# Nanobody mutations against a BRCT domain-containing protein

The target is a BRCT domain-containing protein from Dehalococcoidia bacterium, possibly one domain of a longer chain.

Target sequence: MAEKVETEKLPLAGKEFVITGRLESLSRQEAEEKIKALGGTAKDNVTKKTTYLVRGADPGGTKLVKAQELGTPQIDEKELLRILEGKS

Starting nanobody, numbered sequentially along the chain: QVQLQESGGGLVQAGGSLRLSCAASGNIFSLDVMGWYRQAPGKEREFVAAISRSGITNYADSVKGRFTISRDNAKNTVYLQMNSLKPEDTAVYYCASDMDSYWGQGTQVTVSS

Every structure below is modelled, and each verdict reflects how a structure prediction model rates that variant's interface; nothing here is measured.

## D32A

This candidate changes one residue in CDR1 of the starting design, the first incumbent. The predicted effect is negative, and the mutation is not kept. In the incumbent, the binder's Asp32 forms a salt bridge with the target's Lys66, while also sitting near Glu69, a target residue of the same charge. With Ala32 the model no longer places the nanobody on the target with confidence, so there are no new contacts to read. Alanine has no charge to offer Lys66, and losing that attraction probably matters more than relief from Glu69.

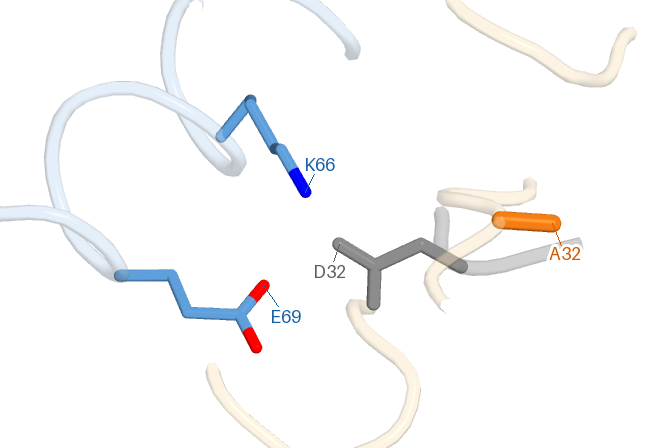
Close-up of D32A with the target's Lys66 and Glu69; the old side chain is gray, the new one orange and the target blue. Only one of the repeated predictions is pictured each time, with dashes for its possible hydrogen bonds; the text follows the consensus of the predictions, so the two can differ.

## D32N/S54W

Position 32 changes again, this time to asparagine, together with a serine-to-tryptophan mutation in CDR2. The pair scores below the incumbent, which stays unchanged. Asn32 is close to aspartate in size but carries no charge, so it cannot keep the salt bridge to the target's Lys66. Ser54 starts with only a slight contact to the target's Glu69, and tryptophan puts a large aromatic group there. The model again gives no trustworthy placement. The missing charge is a likely contributor, in line with D32A, but the pair cannot show how much Trp54 adds.

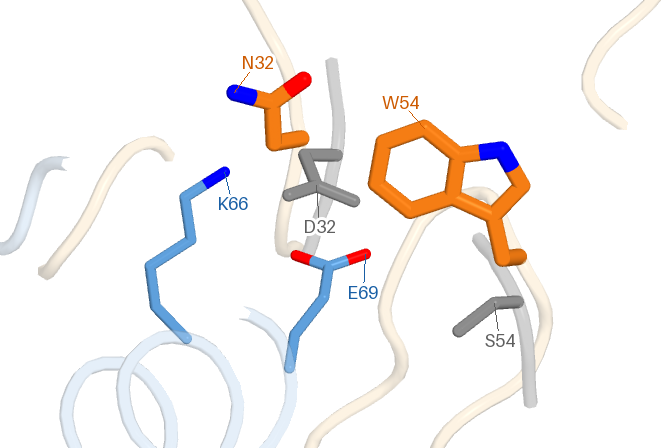
Close-up of D32N/S54W with the target's Lys66 and Glu69.

## N58L/M99E

One mutation lies at the end of CDR2 and the other in CDR3. Together they are predicted to improve binding, and both are carried forward. Asn58 only grazes the target's Gly61, Leu64 and Val65; Leu58 settles firmly against Leu64 and Val65. Met99 already lies against the target's Asn45, Val46, Lys63 and Lys66. Glu99 keeps all four contacts and adds a salt bridge with Lys63 and a hydrogen bond to the backbone of Val46. Both changes suit their surroundings, a nonpolar side chain facing nonpolar residues and an acid beside lysines, but the gain belongs to the pair.

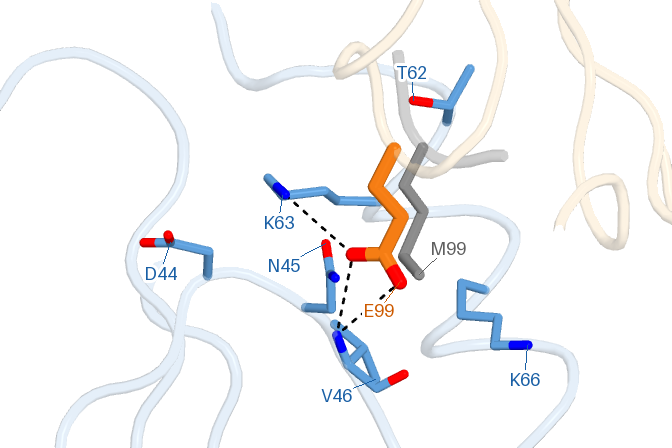
Close-up of M99E with the target's Asp44, Asn45, Val46, Thr62, Lys63 and Lys66.

## T57I

This candidate replaces a CDR2 threonine with isoleucine. It scores above the incumbent and takes its place. Neither Thr57 nor Ile57 makes a lasting contact with the target, so any benefit must be indirect. Elsewhere, the binder's Tyr37 gains hydrogen bonds to the side chain and backbone of the target's Thr62, and the backbone of Ser97 gains one to Thr62 as well. Against that, Glu99 loses its salt bridge with Lys63 and its hydrogen bond to the Val46 backbone. These mixed shifts do not explain the result.

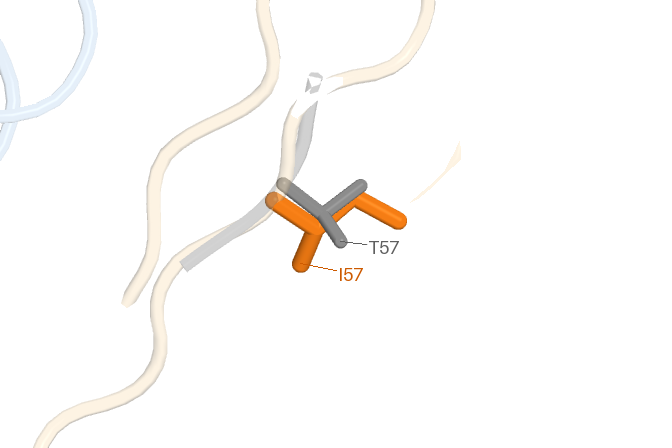
Close-up of T57I, where no target residue is close enough to be drawn.

## G35T/L58K

Here a CDR1 glycine becomes threonine and the newly adopted Leu58 becomes lysine. The pair is predicted to impair binding, so Gly35 and Leu58 remain. Thr35 does gain a hydrogen bond to the target's Thr62, where glycine makes only slight contact. Lys58, however, merely skims Gly61, Leu64 and Val65, which Leu58 holds closely. Tyr37 also loses its contact with the target's Gly60 and its hydrogen bonds to the backbones of Gly61 and Thr62. A charged side chain is a poor match for Leu64 and Val65, which may account for part of the loss; the share due to Thr35 is unknown.

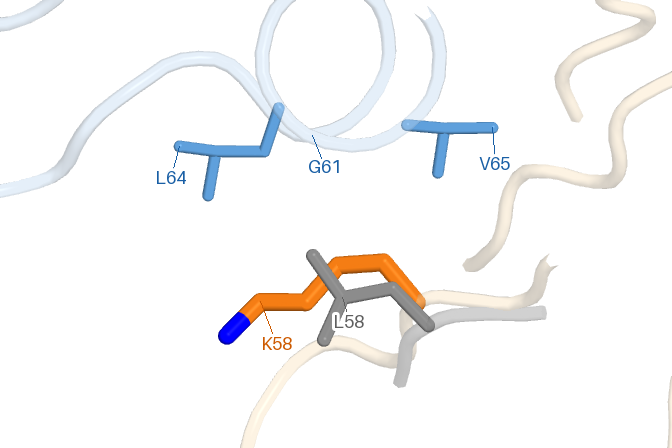
Close-up of L58K with the target's Gly61, Leu64 and Val65.

## G35A

Glycine 35 now changes alone, to the smallest side chain that can replace it. The candidate scores below the incumbent, and glycine stays. Ala35 touches the target's Thr62 as lightly as Gly35 does, so the visible differences lie elsewhere. Tyr37 loses its contact with Gly60 and its hydrogen bonds to Thr62, both backbone and side chain. Glu99 recovers its contact with Val46 and a hydrogen bond to that residue's backbone, while Asp32 moves close to the like-charged Glu69. Even one added methyl group may be too bulky at this spot.

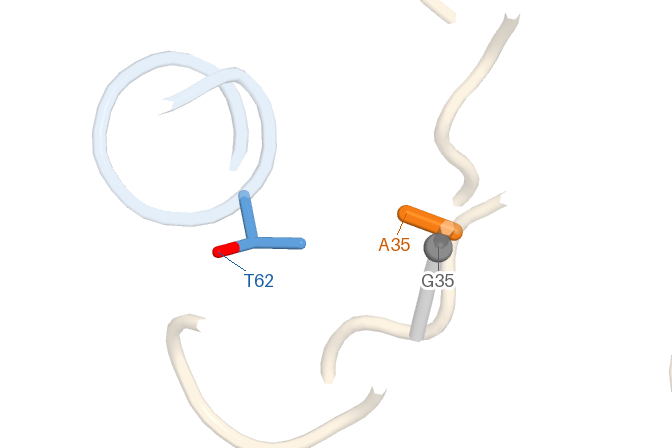
Close-up of G35A with the target's Thr62.

## G35L/D98E

Leucine is placed at position 35, and a CDR3 aspartate is lengthened to glutamate. The predicted effect is strongly negative, and neither mutation is adopted. In the incumbent, Asp98 lies against the target's Lys66 and forms a salt bridge with it, while Gly35 makes only light contact with Thr62. The candidate has no reliable placement, so the fate of these contacts is unknown. Glu98 retains the negative charge, whereas Leu35 is far larger than glycine, so bulk at 35 is a reasonable suspect. The pair does not prove it.

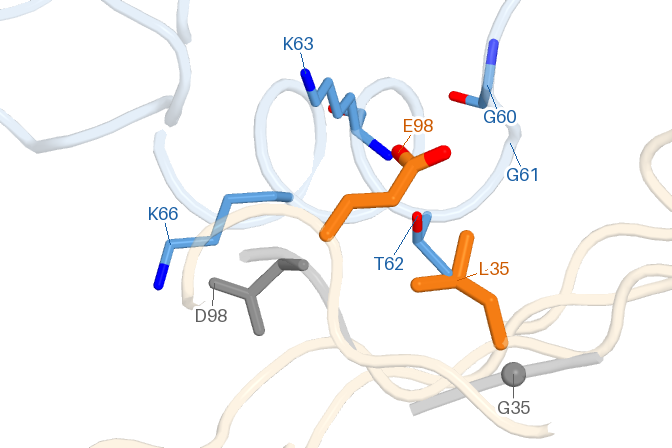
Close-up of G35L/D98E, laid onto the earlier design's pose, with the target's Gly60, Gly61, Thr62, Lys63 and Lys66.

## L58V

This candidate trims Leu58 to valine. It falls far below the incumbent, so leucine is retained. Leu58 rests against the target's Gly61, Leu64 and Val65, and with Val58 the model loses its confident placement altogether. Polarity cannot be the reason, since both side chains are nonpolar. Valine is smaller and may fill the space less well, though that alone hardly explains so large a drop.

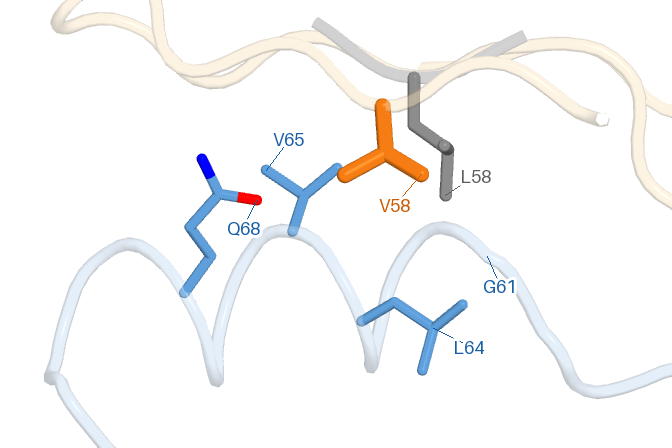
Close-up of L58V with the target's Gly61, Leu64, Val65 and Gln68.

## D98N/E99Q

Two neighboring CDR3 acids become their uncharged amide counterparts. The pair scores above the incumbent, and both mutations are kept. Asn98 makes no lasting contact, giving up Asp98's salt bridge with the target's Lys66. Gln99 does the opposite: where Glu99 has come to touch only Asn45, glutamine reaches Asn45, Val46, Lys63 and Lys66. Its side chain hydrogen-bonds to the backbone of Val46, and its own backbone hydrogen-bonds to Lys63. Asp100 gains a hydrogen bond to Thr62, while Tyr37 and Ser97 each lose one there. Glutamine's polar but neutral side chain may suit this mixed patch, yet the pair leaves the separate contributions open.

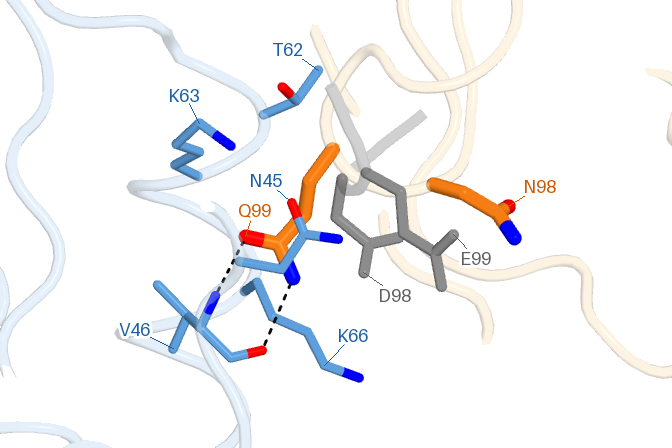
Close-up of D98N/E99Q with the target's Asn45, Val46, Thr62, Lys63 and Lys66.

## I56V/D100E

A CDR2 isoleucine is shortened to valine, and a CDR3 aspartate is lengthened to glutamate. Together they are predicted to improve binding, and the incumbent now includes both. Val56 keeps Ile56's contacts with the target's Val65 and Glu69 but gives up Gln68. Asp100 has a single hydrogen bond to Thr62. Glu100 lies against Gly60 and Thr62, and its side chain hydrogen-bonds to Thr62 and to the backbones of Gly61, Thr62 and Lys63; its own backbone adds another bond to Thr62. The longer acid plausibly reaches more partners, although Val56 may also contribute to the gain.

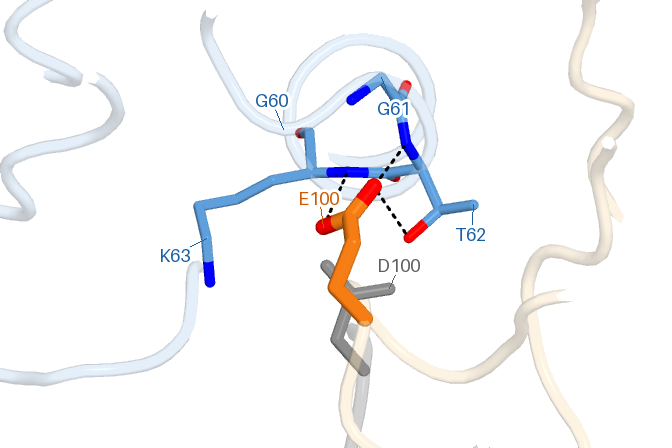
Close-up of D100E with the target's Gly60, Gly61, Thr62 and Lys63.

## L58N/E100D

This candidate returns two positions to their starting residues. The predicted effect is negative, and Leu58 and Glu100 stay. Asn58 only brushes the target's Gly61, Leu64, Val65 and Gln68, in place of leucine's close contact with Leu64 and Val65. Asp100 keeps its contact and a hydrogen bond with Thr62 but loses Gly60 and the hydrogen bonds to the backbones of Gly61, Thr62 and Lys63. Both changes weaken the modelled contacts, one through polarity and the other through a shorter side chain, and their shares cannot be separated.

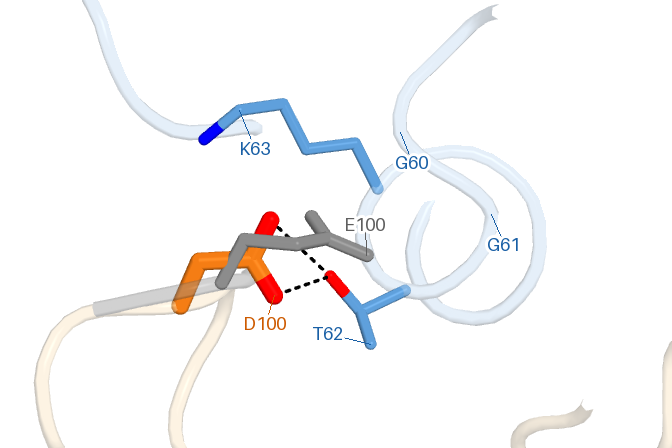
Close-up of E100D with the target's Gly60, Gly61, Thr62 and Lys63.

## S54Y

Serine 54 in CDR2 becomes tyrosine. The candidate scores level with the incumbent, which keeps its serine. Ser54 makes a hydrogen bond to the target's Glu69; Tyr54 lies against the same residue without that bond. The broader contact may simply offset the lost hydrogen bond.

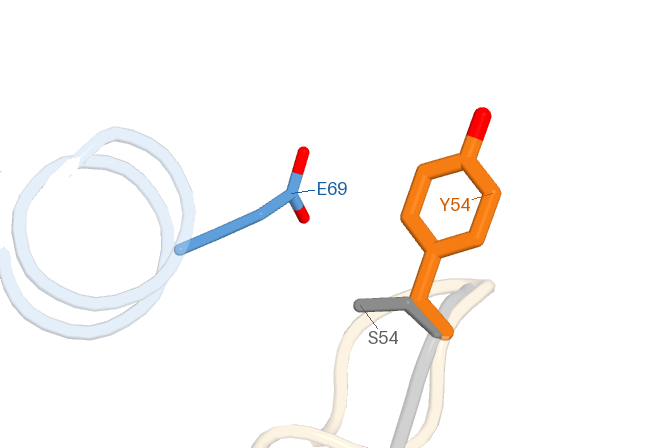
Close-up of S54Y with the target's Glu69.

## V33L/N98D

A CDR1 valine becomes leucine, and Asn98 goes back to the original aspartate. The pair scores far below the incumbent, and neither mutation is taken up. Val33 sits against the target's Thr62, Val65 and Lys66, while Asn98 only lightly meets Thr62. The model finds no dependable placement for the candidate. Leu33 is still nonpolar but larger, so a tight fit around position 33 could be involved; Asp98 cannot be excluded as a cause.

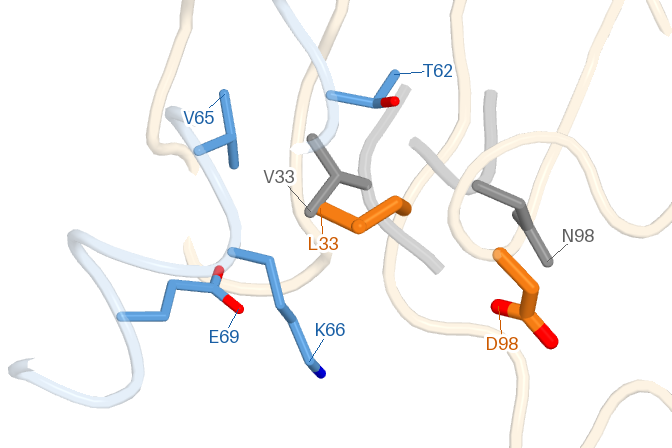
Close-up of V33L/N98D with the target's Thr62, Val65, Lys66 and Glu69.

## G35L/S97D

Leucine returns at position 35, now with an aspartate at position 97 in CDR3. The pair is predicted to impair binding severely, and the incumbent is unchanged. This time there is a pose to inspect. Leu35 contacts the target's Gly61, and Asp97 touches Thr62 as slightly as Ser97 does. Meanwhile Asp32 loses its close contact with Lys66, and Ala50 loses Thr62 and Val65. The backbone of Asn98 gains a hydrogen bond to Thr62. Leucine's bulk may displace neighboring contacts, but the added charge at 97 could also matter.

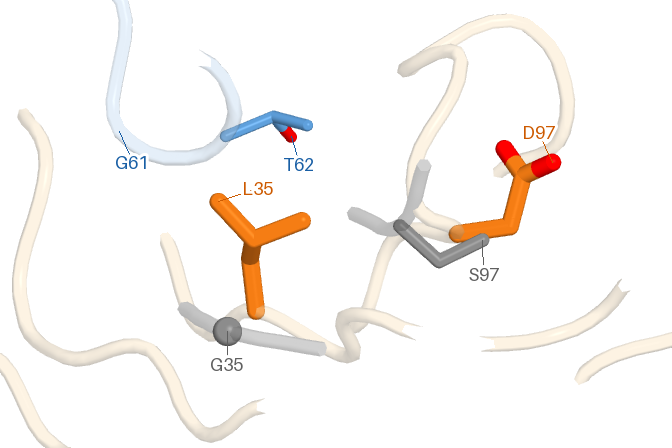
Close-up of G35L/S97D with the target's Gly61 and Thr62.

## V33Y

Valine 33 is now changed alone, to tyrosine. The predicted effect is strongly negative, and valine remains. Val33's contacts with the target's Thr62, Val65 and Lys66 have no counterpart to compare, because the model cannot settle on a placement. Tyrosine is much larger and brings a polar hydroxyl; size is the likelier problem.

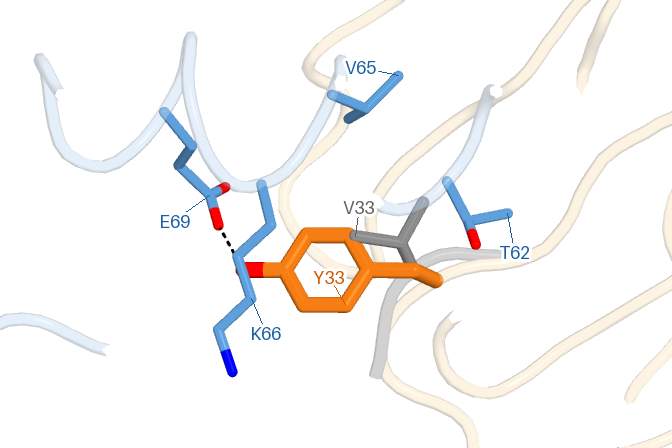
Close-up of V33Y with the target's Thr62, Val65, Lys66 and Glu69.

## S101R

A small CDR3 serine becomes a long, positively charged arginine. The candidate scores above the incumbent and replaces it. Ser101 has only a faint contact with the target's Asn45, and Arg101 has no lasting contact at all. The modelled contacts therefore give no reason for the improvement.

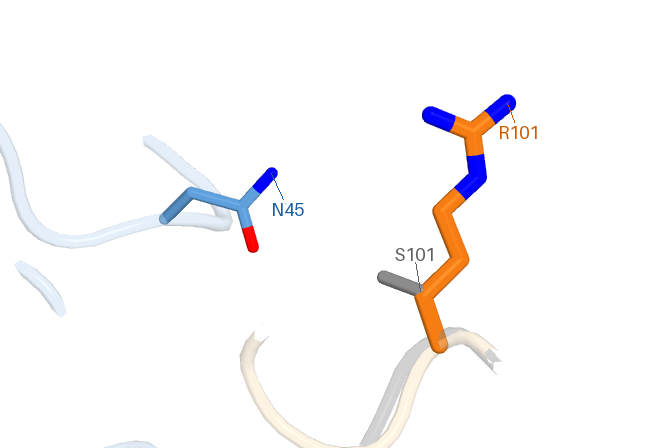
Close-up of S101R with the target's Asn45.

## V56F/Q99T

Phenylalanine replaces Val56 in CDR2, and threonine replaces Gln99 in CDR3. The pair scores far below the incumbent, so both positions stay as they are. Val56 contacts the target's Val65, Gln68 and Glu69. Gln99 touches Asn45, Val46, Lys63 and Lys66, with hydrogen bonds to Lys63 and the Val46 backbone, plus one from its own backbone to Thr62. No confident placement survives. Thr99 is too short to match glutamine's reach, and Phe56 is much bulkier than valine; either could be responsible.

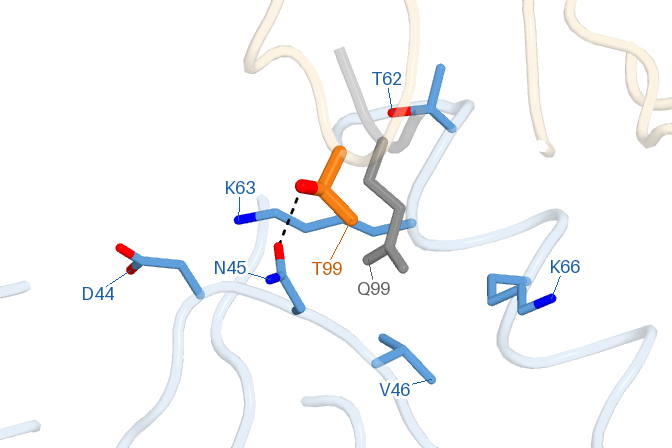
Close-up of Q99T with the target's Asp44, Asn45, Val46, Thr62, Lys63 and Lys66.

## The best design

The last incumbent carries I56V/T57I/N58L/D98N/M99Q/D100E/S101R relative to the start, and its interface scores far above the original in the model's estimate.

Final nanobody sequence: QVQLQESGGGLVQAGGSLRLSCAASGNIFSLDVMGWYRQAPGKEREFVAAISRSGVILYADSVKGRFTISRDNAKNTVYLQMNSLKPEDTAVYYCASNQERYWGQGTQVTVSS

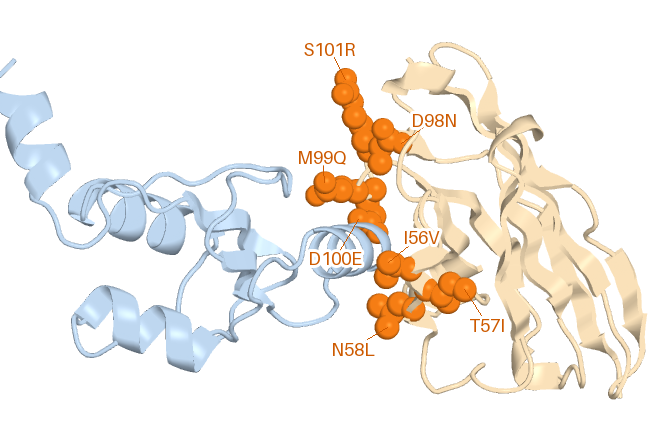
The whole final complex, with the target pale blue, the binder pale orange and the side chains that differ from the start shown as orange spheres.

## What this target wants from a binder

The predictions favor a nanobody that covers the target's stretch from Gly60 to Glu69 and reaches over to Asn45 and Val46.

In CDR1, they favor a negative charge at position 32 to pair with Lys66: alanine alone scores worse, as does asparagine alongside Trp54. Position 33 favors valine; tyrosine alone is strongly disfavored, and leucine fails in a pair. Position 35 favors glycine, since even alanine costs something and the larger residues tried there appear only in losing pairs.

In CDR2, position 58 favors leucine against Leu64 and Val65. Valine alone does badly, while lysine and asparagine both lose in combination. Valine is the favored choice at 56, though it arrives with D100E and is never isolated. Position 54 tolerates serine or tyrosine equally.

In CDR3, the best design uses a neutral, hydrogen-bonding glutamine at 99 and a glutamate at 100 that reaches the backbones of Gly61 to Lys63. Both come from paired mutations, so confidence in each alone is limited. Ile57 and Arg101 each help on their own in the predictions without touching the target steadily, a reminder that contacts do not account for everything.

What to avoid, then, is bulk at 33 and 35, loss of the charge at 32, and anything but leucine at 58 among the residues tried.